# Minibinder mutations against the ribonuclease P protein component of Prevotellaceae

Target: MSEQKTFTLPKQERLCSRTLIEQLFLGHSQHKKEWPVRVVYQVVKRKDEDDAQAEVLMSVSKRYFKRAVKRNLVKRQLRESYRLHKAILTDVLALHPDTKILIAFIWLSGQTYDSVKVEKAVKAALEKIVDSLEQ

Starting binder: QLSPERRRRLDELRPAFFELMRPEPGFGIAALFSGDLSDEEEDAAFRAFLEGLSEDQARSSFAFWSSVFEDEQPEAARRLRRLLRQ

All structures and binding outcomes described here are computed predictions rather than measurements.

## Helix 4 and the loops

Design 1 introduces F64Q and Q73D into the starting binder, and predicted affinity decreases sharply. Phe64, in helix 4, normally lies against target Ser29, Gln30, His31 and Val40, while loop residue Gln73 only grazes target Arg63. The mutant cannot be placed reliably. Losing the broad aromatic surface is a plausible cause, although the mutations are not separated.

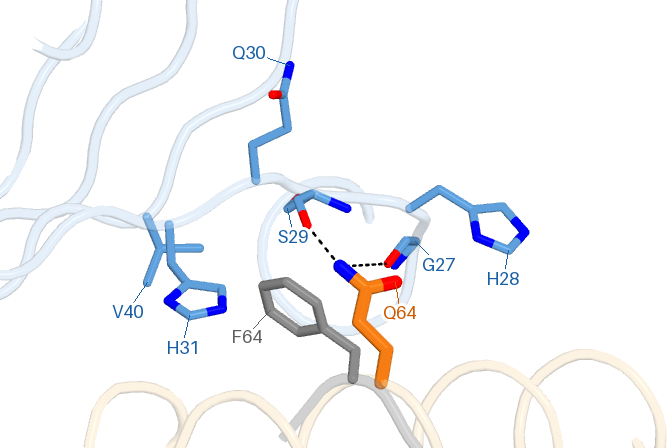
F64Q beside target Ser29, Gln30, His31 and Val40, with the old side chain gray, the new one orange and the target blue. Only one of the repeated predictions is pictured each time, with dashes for its possible hydrogen bonds; some don't hold up in repeat predictions, and the text doesn't count them.

Design 2, with P25G and A30F, is predicted to improve binding. Loop residue Pro25 only skims target Ser61, whereas glycine makes a backbone hydrogen bond to it, perhaps because the loop can bend more freely. Position 30, in helix 2, has no stable contact before or after. The binder shifts on the target, and both mutations carry forward in the template, the best design so far.

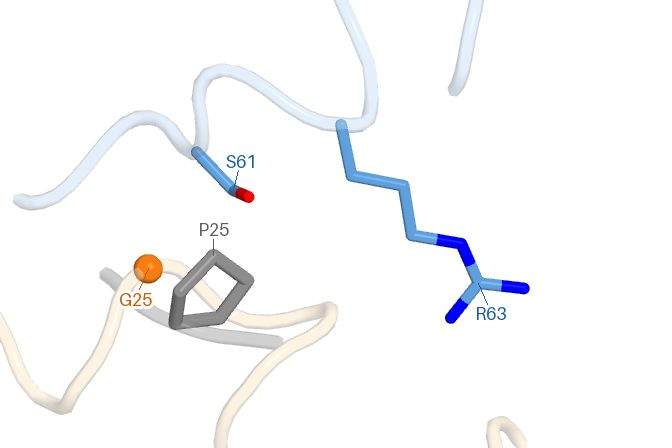
P25G with target Ser61 and Arg63.

## The hydrophobic face

In design 3, F17I, L53F, V68T and F69M together are expected to hurt greatly. In the template, Phe17 of helix 1 meets target Phe25, and loop residue Leu53 meets target Leu26. In helix 4, Val68 touches target His31, Arg38 and Val40, and Phe69 touches target Ile106. No dependable complex emerges, possibly because so much nonpolar surface is reshaped at once.

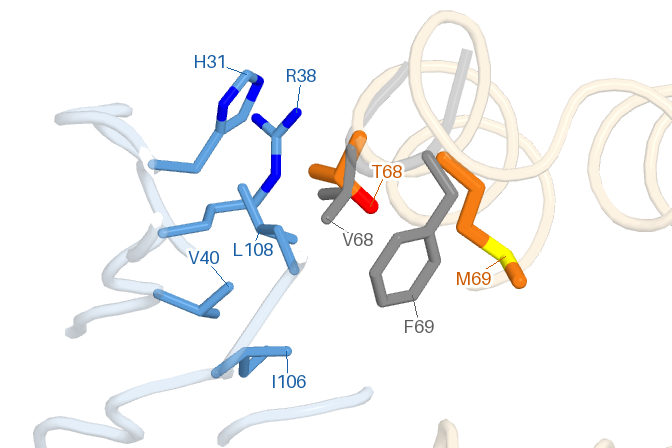
V68T and F69M with target His31, Arg38, Val40 and Ile106.

Design 4 combines F17S, P23N, F27Q and F69I and is predicted to impair binding severely. The smaller residues at 17 and 69 lose target Phe25 and Ile106, respectively. Asn23, in helix 1, moves its backbone hydrogen bond from target Ser61 to Ser59. Gln27 of helix 2 reaches target Ile106 in a shifted pose, but apparently cannot replace the aromatic contacts.

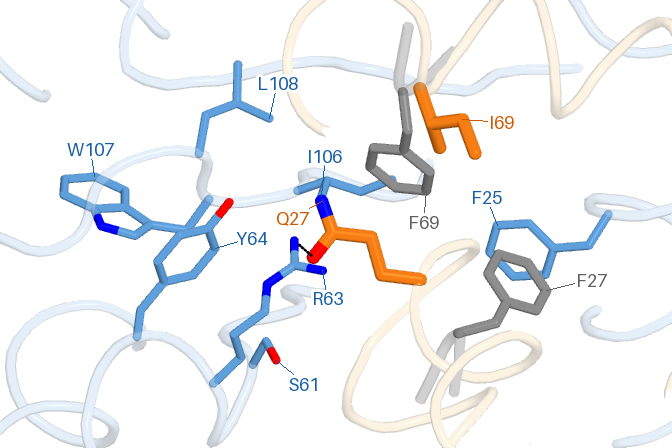
F27Q and F69I with target Phe25, Ile106 and Leu108.

With P23E, E42L, V68K and E72Q, design 5 shows a large decrease in predicted affinity. The mutations remove the carboxylates that pair Glu42 (helix 3) with target Lys62 and Glu72 (helix 4) with target Lys33 and Arg38. They also put lysine where Val68 meets target Arg38, and replace Pro23 beside target Ser61 and Arg63. The pose is uncertain, but a poorer charge match to these basic residues is a likely factor.

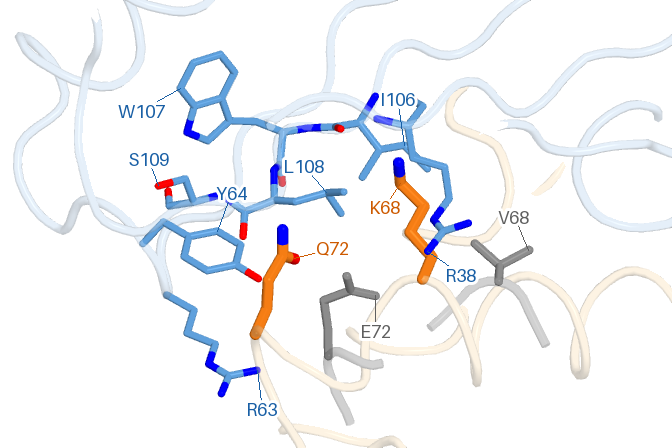
V68K and E72Q laid onto the template's pose, with target Arg38, Arg63 and Leu108.

Design 6 carries F49Y and Q73N, which are expected to hurt substantially. Phe49 of helix 3 rests against target Glu22, Phe25 and Leu26. Tyrosine loses Leu26, and Asn73 loses the faint contact with target Arg63. The binder moves, drawing Phe17 off target Phe25. The added hydroxyl may fit poorly in this largely nonpolar patch.

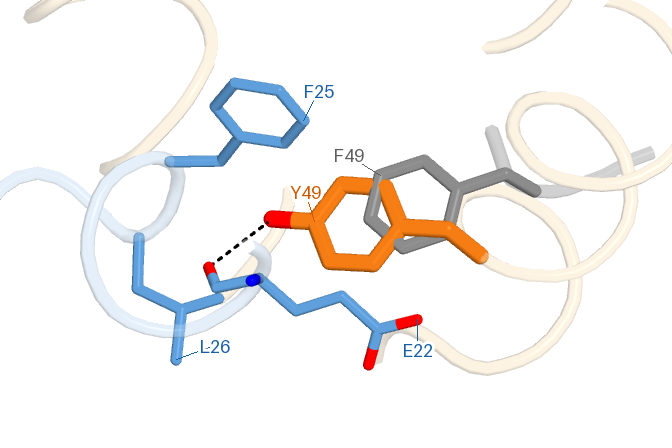
F49Y with target Glu22, Phe25 and Leu26.

G25Y, S61A, S67E and Q73N leave predicted affinity essentially unchanged in design 7. Tyr25 gives up the backbone bond to target Ser61. In helix 4, Ala61 and Glu67 lose hydrogen bonds to the target's Phe25 backbone and His31, respectively, but still touch target Leu26 and His31. These bonds therefore seem dispensable. Q73N is tolerated here, which points toward F49Y as the problem in design 6. The template is retained.

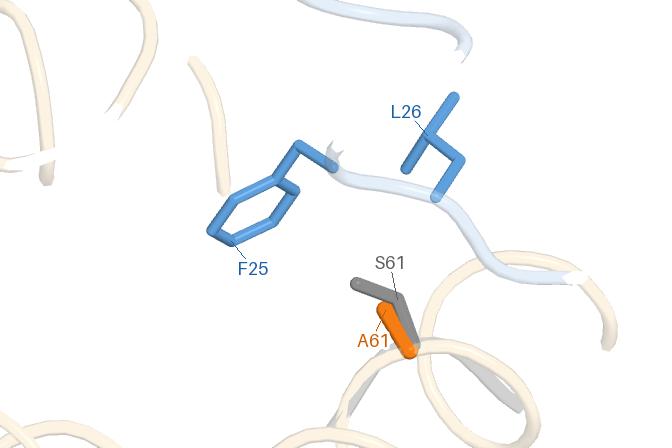
S61A with target Phe25 and Leu26.

Design 8 (P23L, F64I, V68L and F69Q) is predicted to impair binding strongly. It alters Pro23 and the helix 4 residues that cover target His31, Val40 and Ile106, and no reliable placement results. Positions 64 and 68 remain hydrophobic, so shape may matter, though the other mutations could also be responsible.

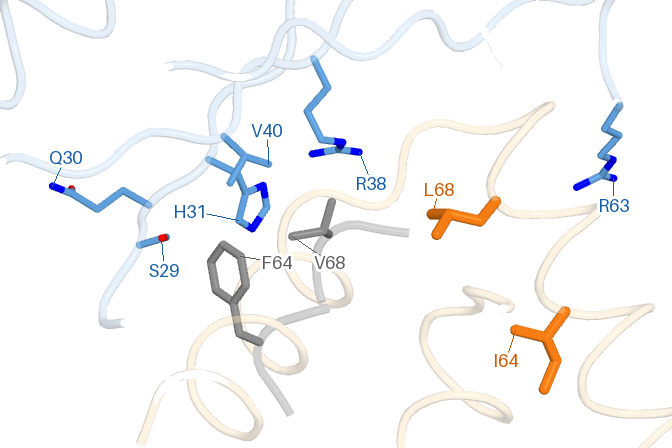
V68L and F64I laid onto the template's pose, with target Gln30, His31, Arg38 and Val40.

## Helix 3 and the interface rim

For design 9, R6Q and D39E are expected to make little difference. Position 6, in helix 1, stays clear of the target. In helix 3, Glu39 loses the salt bridge that aspartate makes with target Lys62, suggesting that this pairing is not essential. Neither mutation is kept.

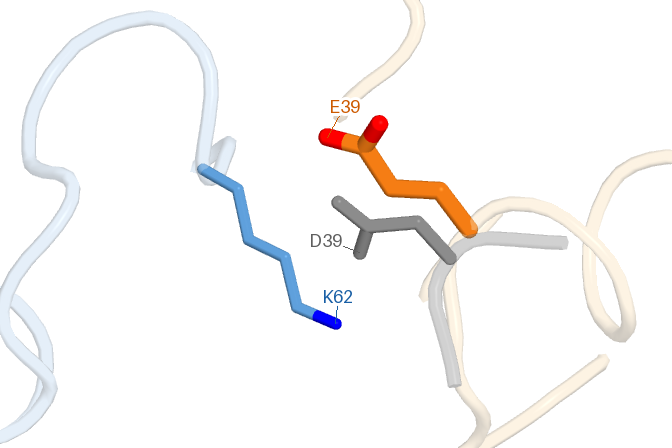
D39E with target Lys62.

Design 10 combines E24A, A31D, D39E and S60R, and predicted affinity increases. Ala24, in helix 1, surrenders a salt bridge to target Arg63, and Glu39 now forms one instead, also touching target Lys62. Asp31 (helix 2) newly brushes target Met58, as Arg60 (helix 4) does target Leu26 and His28. Since D39E brought no gain in design 9, the benefit probably involves its companions. This design becomes the template.

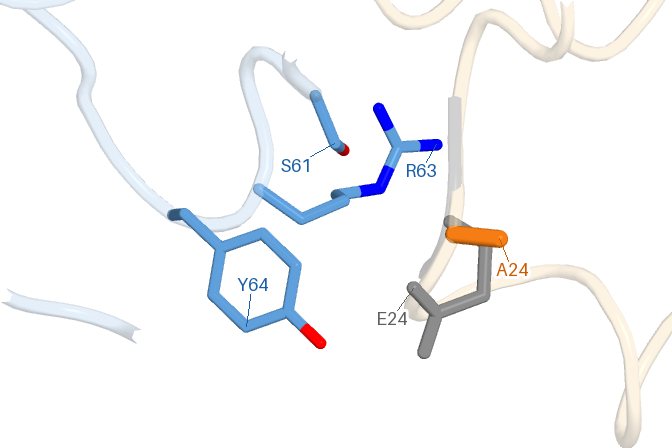
E24A with target Ser61, Arg63 and Tyr64.

In design 11, E39Q, E42R, R60N and F64T are predicted to impair binding greatly. Neutralizing Glu39 and reversing the charge of Glu42 abolish their salt bridges to target Arg63 and Lys62. Asn60 settles against target His28, but the small Thr64 only skims target Gly27 and Ser29. Lost charge pairing and lost aromatic coverage may both contribute.

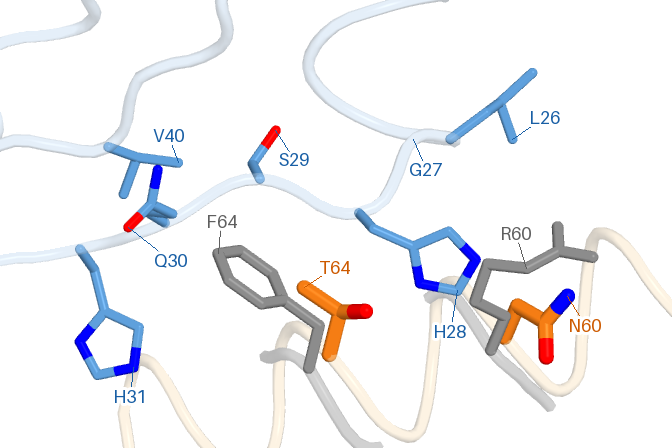
F64T and R60N with target His28, Ser29, His31 and Val40.

L32M, F46I, L53N and F64Y, in design 12, are expected to hurt badly. Met32 (helix 2) loses target Cys16, Ile46 (helix 3) loses target Phe25, and polar Asn53 scarcely reaches target Leu26. Tyr64 keeps most of the phenylalanine's partners, so the damage may lie in the other hydrophobic contacts. The pose also shifts, separating Glu42 from target Lys62.

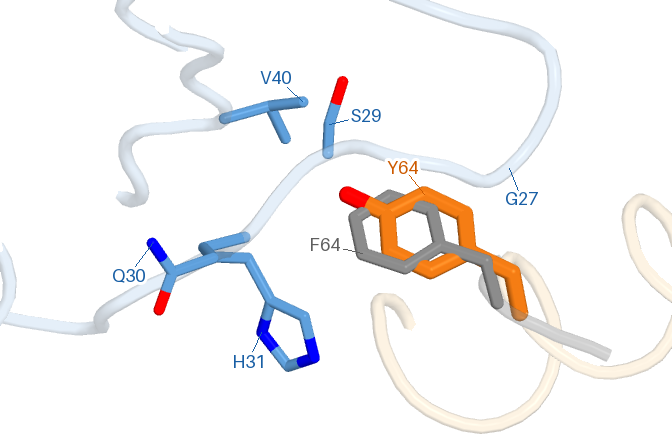
F64Y with target Gly27, Ser29, His31 and Val40.

Predicted affinity decreases steeply for design 13, which carries G26N, E39Q, S61Q and V68L. Asn26, in helix 2, gains only glancing contacts, Gln39 loses the salt bridge to target Arg63, and Gln61 preserves the serine's interactions. Leu68 reaches target Phe25 in a shifted pose, while binder Phe17 and Ile29 leave that ring. The longer side chain may disturb the fit, but its effect is not isolated.

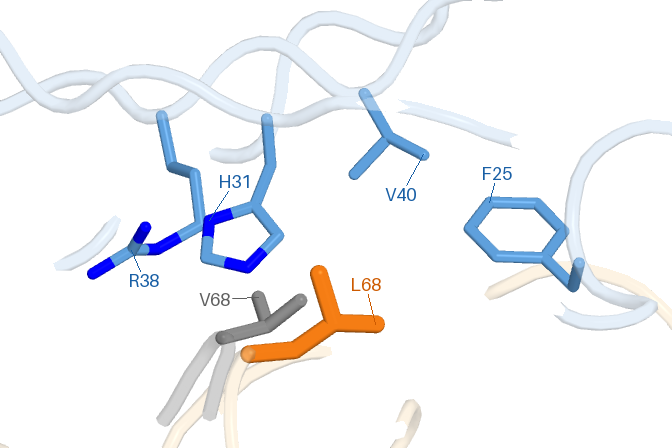
V68L with target Phe25, His31, Arg38 and Val40.

## Helix 2 and its surroundings

Design 14, bearing G28L, S38D, E39Q and F69V, is predicted to impair binding. Leu28 in helix 2 makes only marginal contacts despite its bulk, and loop position 38 still just grazes target Lys62. Gln39 loses the salt bridge to target Arg63 and Val69 loses target Ile106. Either loss could account for the decline.

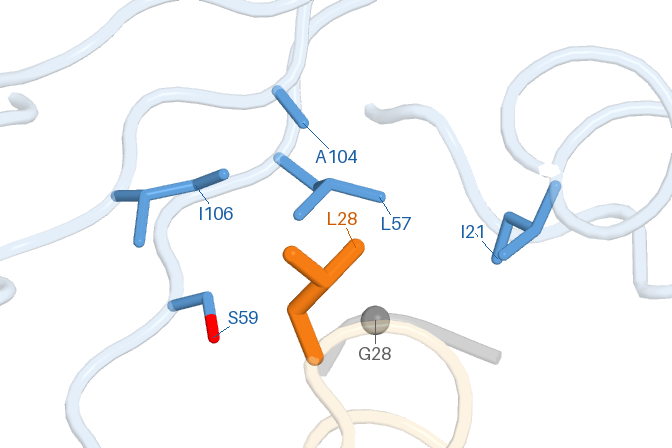
G28L with target Ser59, Ala104 and Ile106.

I29M, S38V, F49D and L53G produce a large decrease in predicted affinity in design 15. Met29, in helix 2, keeps target Ile21 but loses target Phe25. Val38 and Gly53 lose target Lys62 and Leu26, respectively. Asp49 replaces a well-packed ring with a negative charge near target Glu22. Repulsion and a stripped hydrophobic patch plausibly explain why the binder moves.

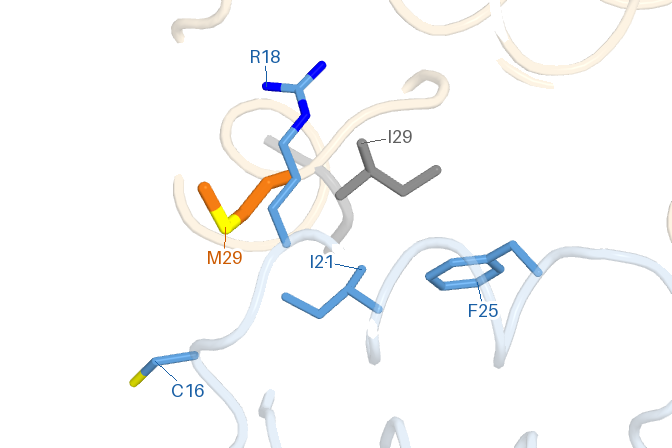
I29M with target Ile21 and Phe25.

Design 16 introduces R22E, G26Q, G28E and W65I, and is expected to hurt severely. Glu22, in helix 1, turns a like-charge encounter with target Arg63 into a salt bridge. Glu28 pairs with target Arg71 and Lys75, while Gln26 stays unengaged. In helix 4, Ile65 still touches target Phe25 but loses the tryptophan's hydrogen bond to that backbone and its reach to target Val40 and Ile106. Binder Phe17 and Phe46 also leave target Phe25. The new salt bridges apparently cannot offset this lost packing.

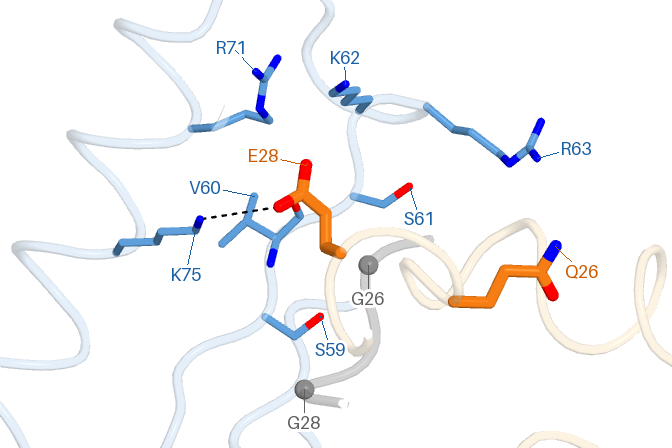
G28E and G26Q with target Ser59, Val60, Arg71 and Lys75, the old binder laid onto the new pose.

In design 17, R22L, L32V, F46Y and D71P are predicted to impair binding. Leu22 gains a backbone hydrogen bond to target Ser61, and Val32 adds target Ile21 to its contact with Cys16. However, Tyr46 loses target Phe25, and Pro71 removes a salt bridge to target Lys33 and may distort helix 4. The losses seem to outweigh the gains.

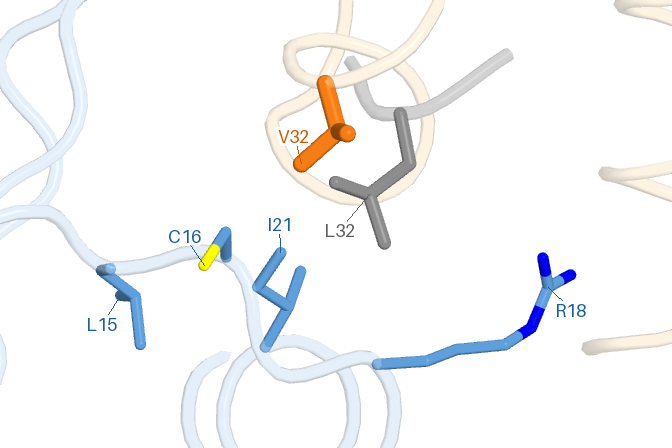
L32V with target Cys16 and Ile21.

P23R, G28A, S61A and L80V are expected to help in design 18. Arg23 loses the backbone bond to target Ser61, while Ala28 now nestles against that serine. Ala61 drops its hydrogen bond but keeps target Leu26, and position 80, in helix 5, remains outside the interface. Elsewhere, Phe30 gains target Phe25 and Asp71 pairs with target Arg38. Alanine may steady helix 2, although no mutation can be credited alone. All four enter the template.

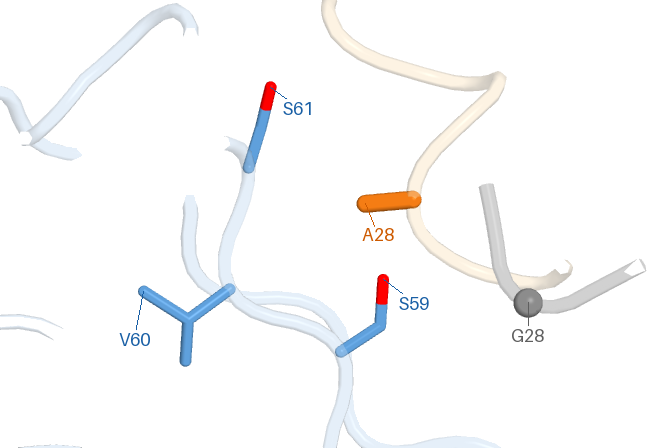
G28A with target Ser59, Val60 and Ser61, the old binder laid onto the new pose.

With A24G and F30L, predicted affinity decreases in design 19. Gly24 loses the alanine's backbone hydrogen bond to target Tyr64. Leu30 only brushes target Ile21, whereas phenylalanine covers both Ile21 and Phe25. Added flexibility and a smaller hydrophobic surface may both be costly.

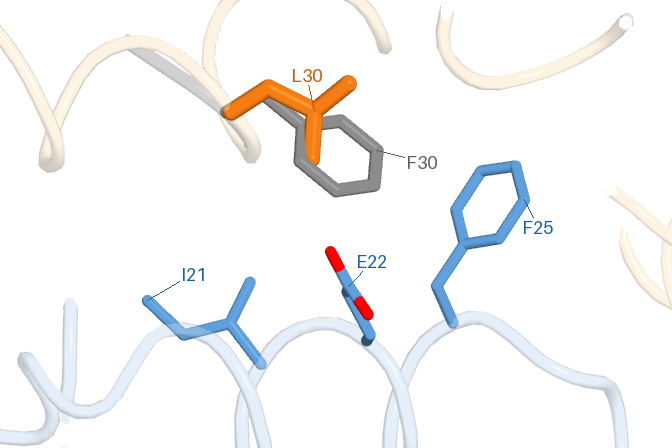
F30L with target Ile21 and Phe25.

## The interface as a whole

Design 18 is the best overall, with a confidently modelled interface and predicted affinity far above that of the starting binder. It carries P23R, E24A, P25G, G28A, A30F, A31D, D39E, S60R, S61A and L80V.

Final binder: QLSPERRRRLDELRPAFFELMRRAGGFAIFDLFSGDLSEEEEDAAFRAFLEGLSEDQARRAFAFWSSVFEDEQPEAARRVRRLLRQ

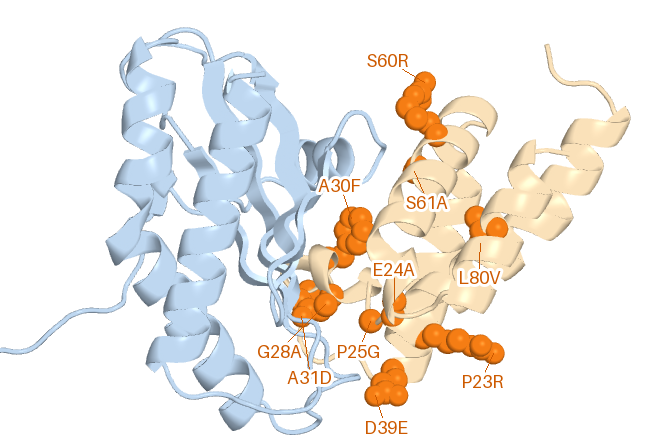
The final complex, with the target pale blue, the binder pale orange and side chains that differ from the start as orange spheres.

Most mutations were made in groups, so preferences at single positions are inferences. The predictions favor a hydrophobic, largely aromatic enclosure of target Phe25, formed by binder Phe17, Met21, Phe30, Phe46, Phe49 and Trp65, with Leu53 and Ala61 against target Leu26. Along helix 4, they favor Phe64, Trp65, a compact Val68 and Phe69 across target His31, Val40 and Ile106. Alanine suits binder positions 24 and 28, near the target's Ser61 to Tyr64 loop. Acidic side chains suit the rim, where Glu42 meets target Lys62, and Asp71 and Glu72 meet target Lys33 and Arg38.

The predictions disfavor shrinking the aromatic residues or making them polar, placing an acid at position 49 near target Glu22, putting positive charge at 42 or 68, and trading hydrophobic packing for extra salt bridges.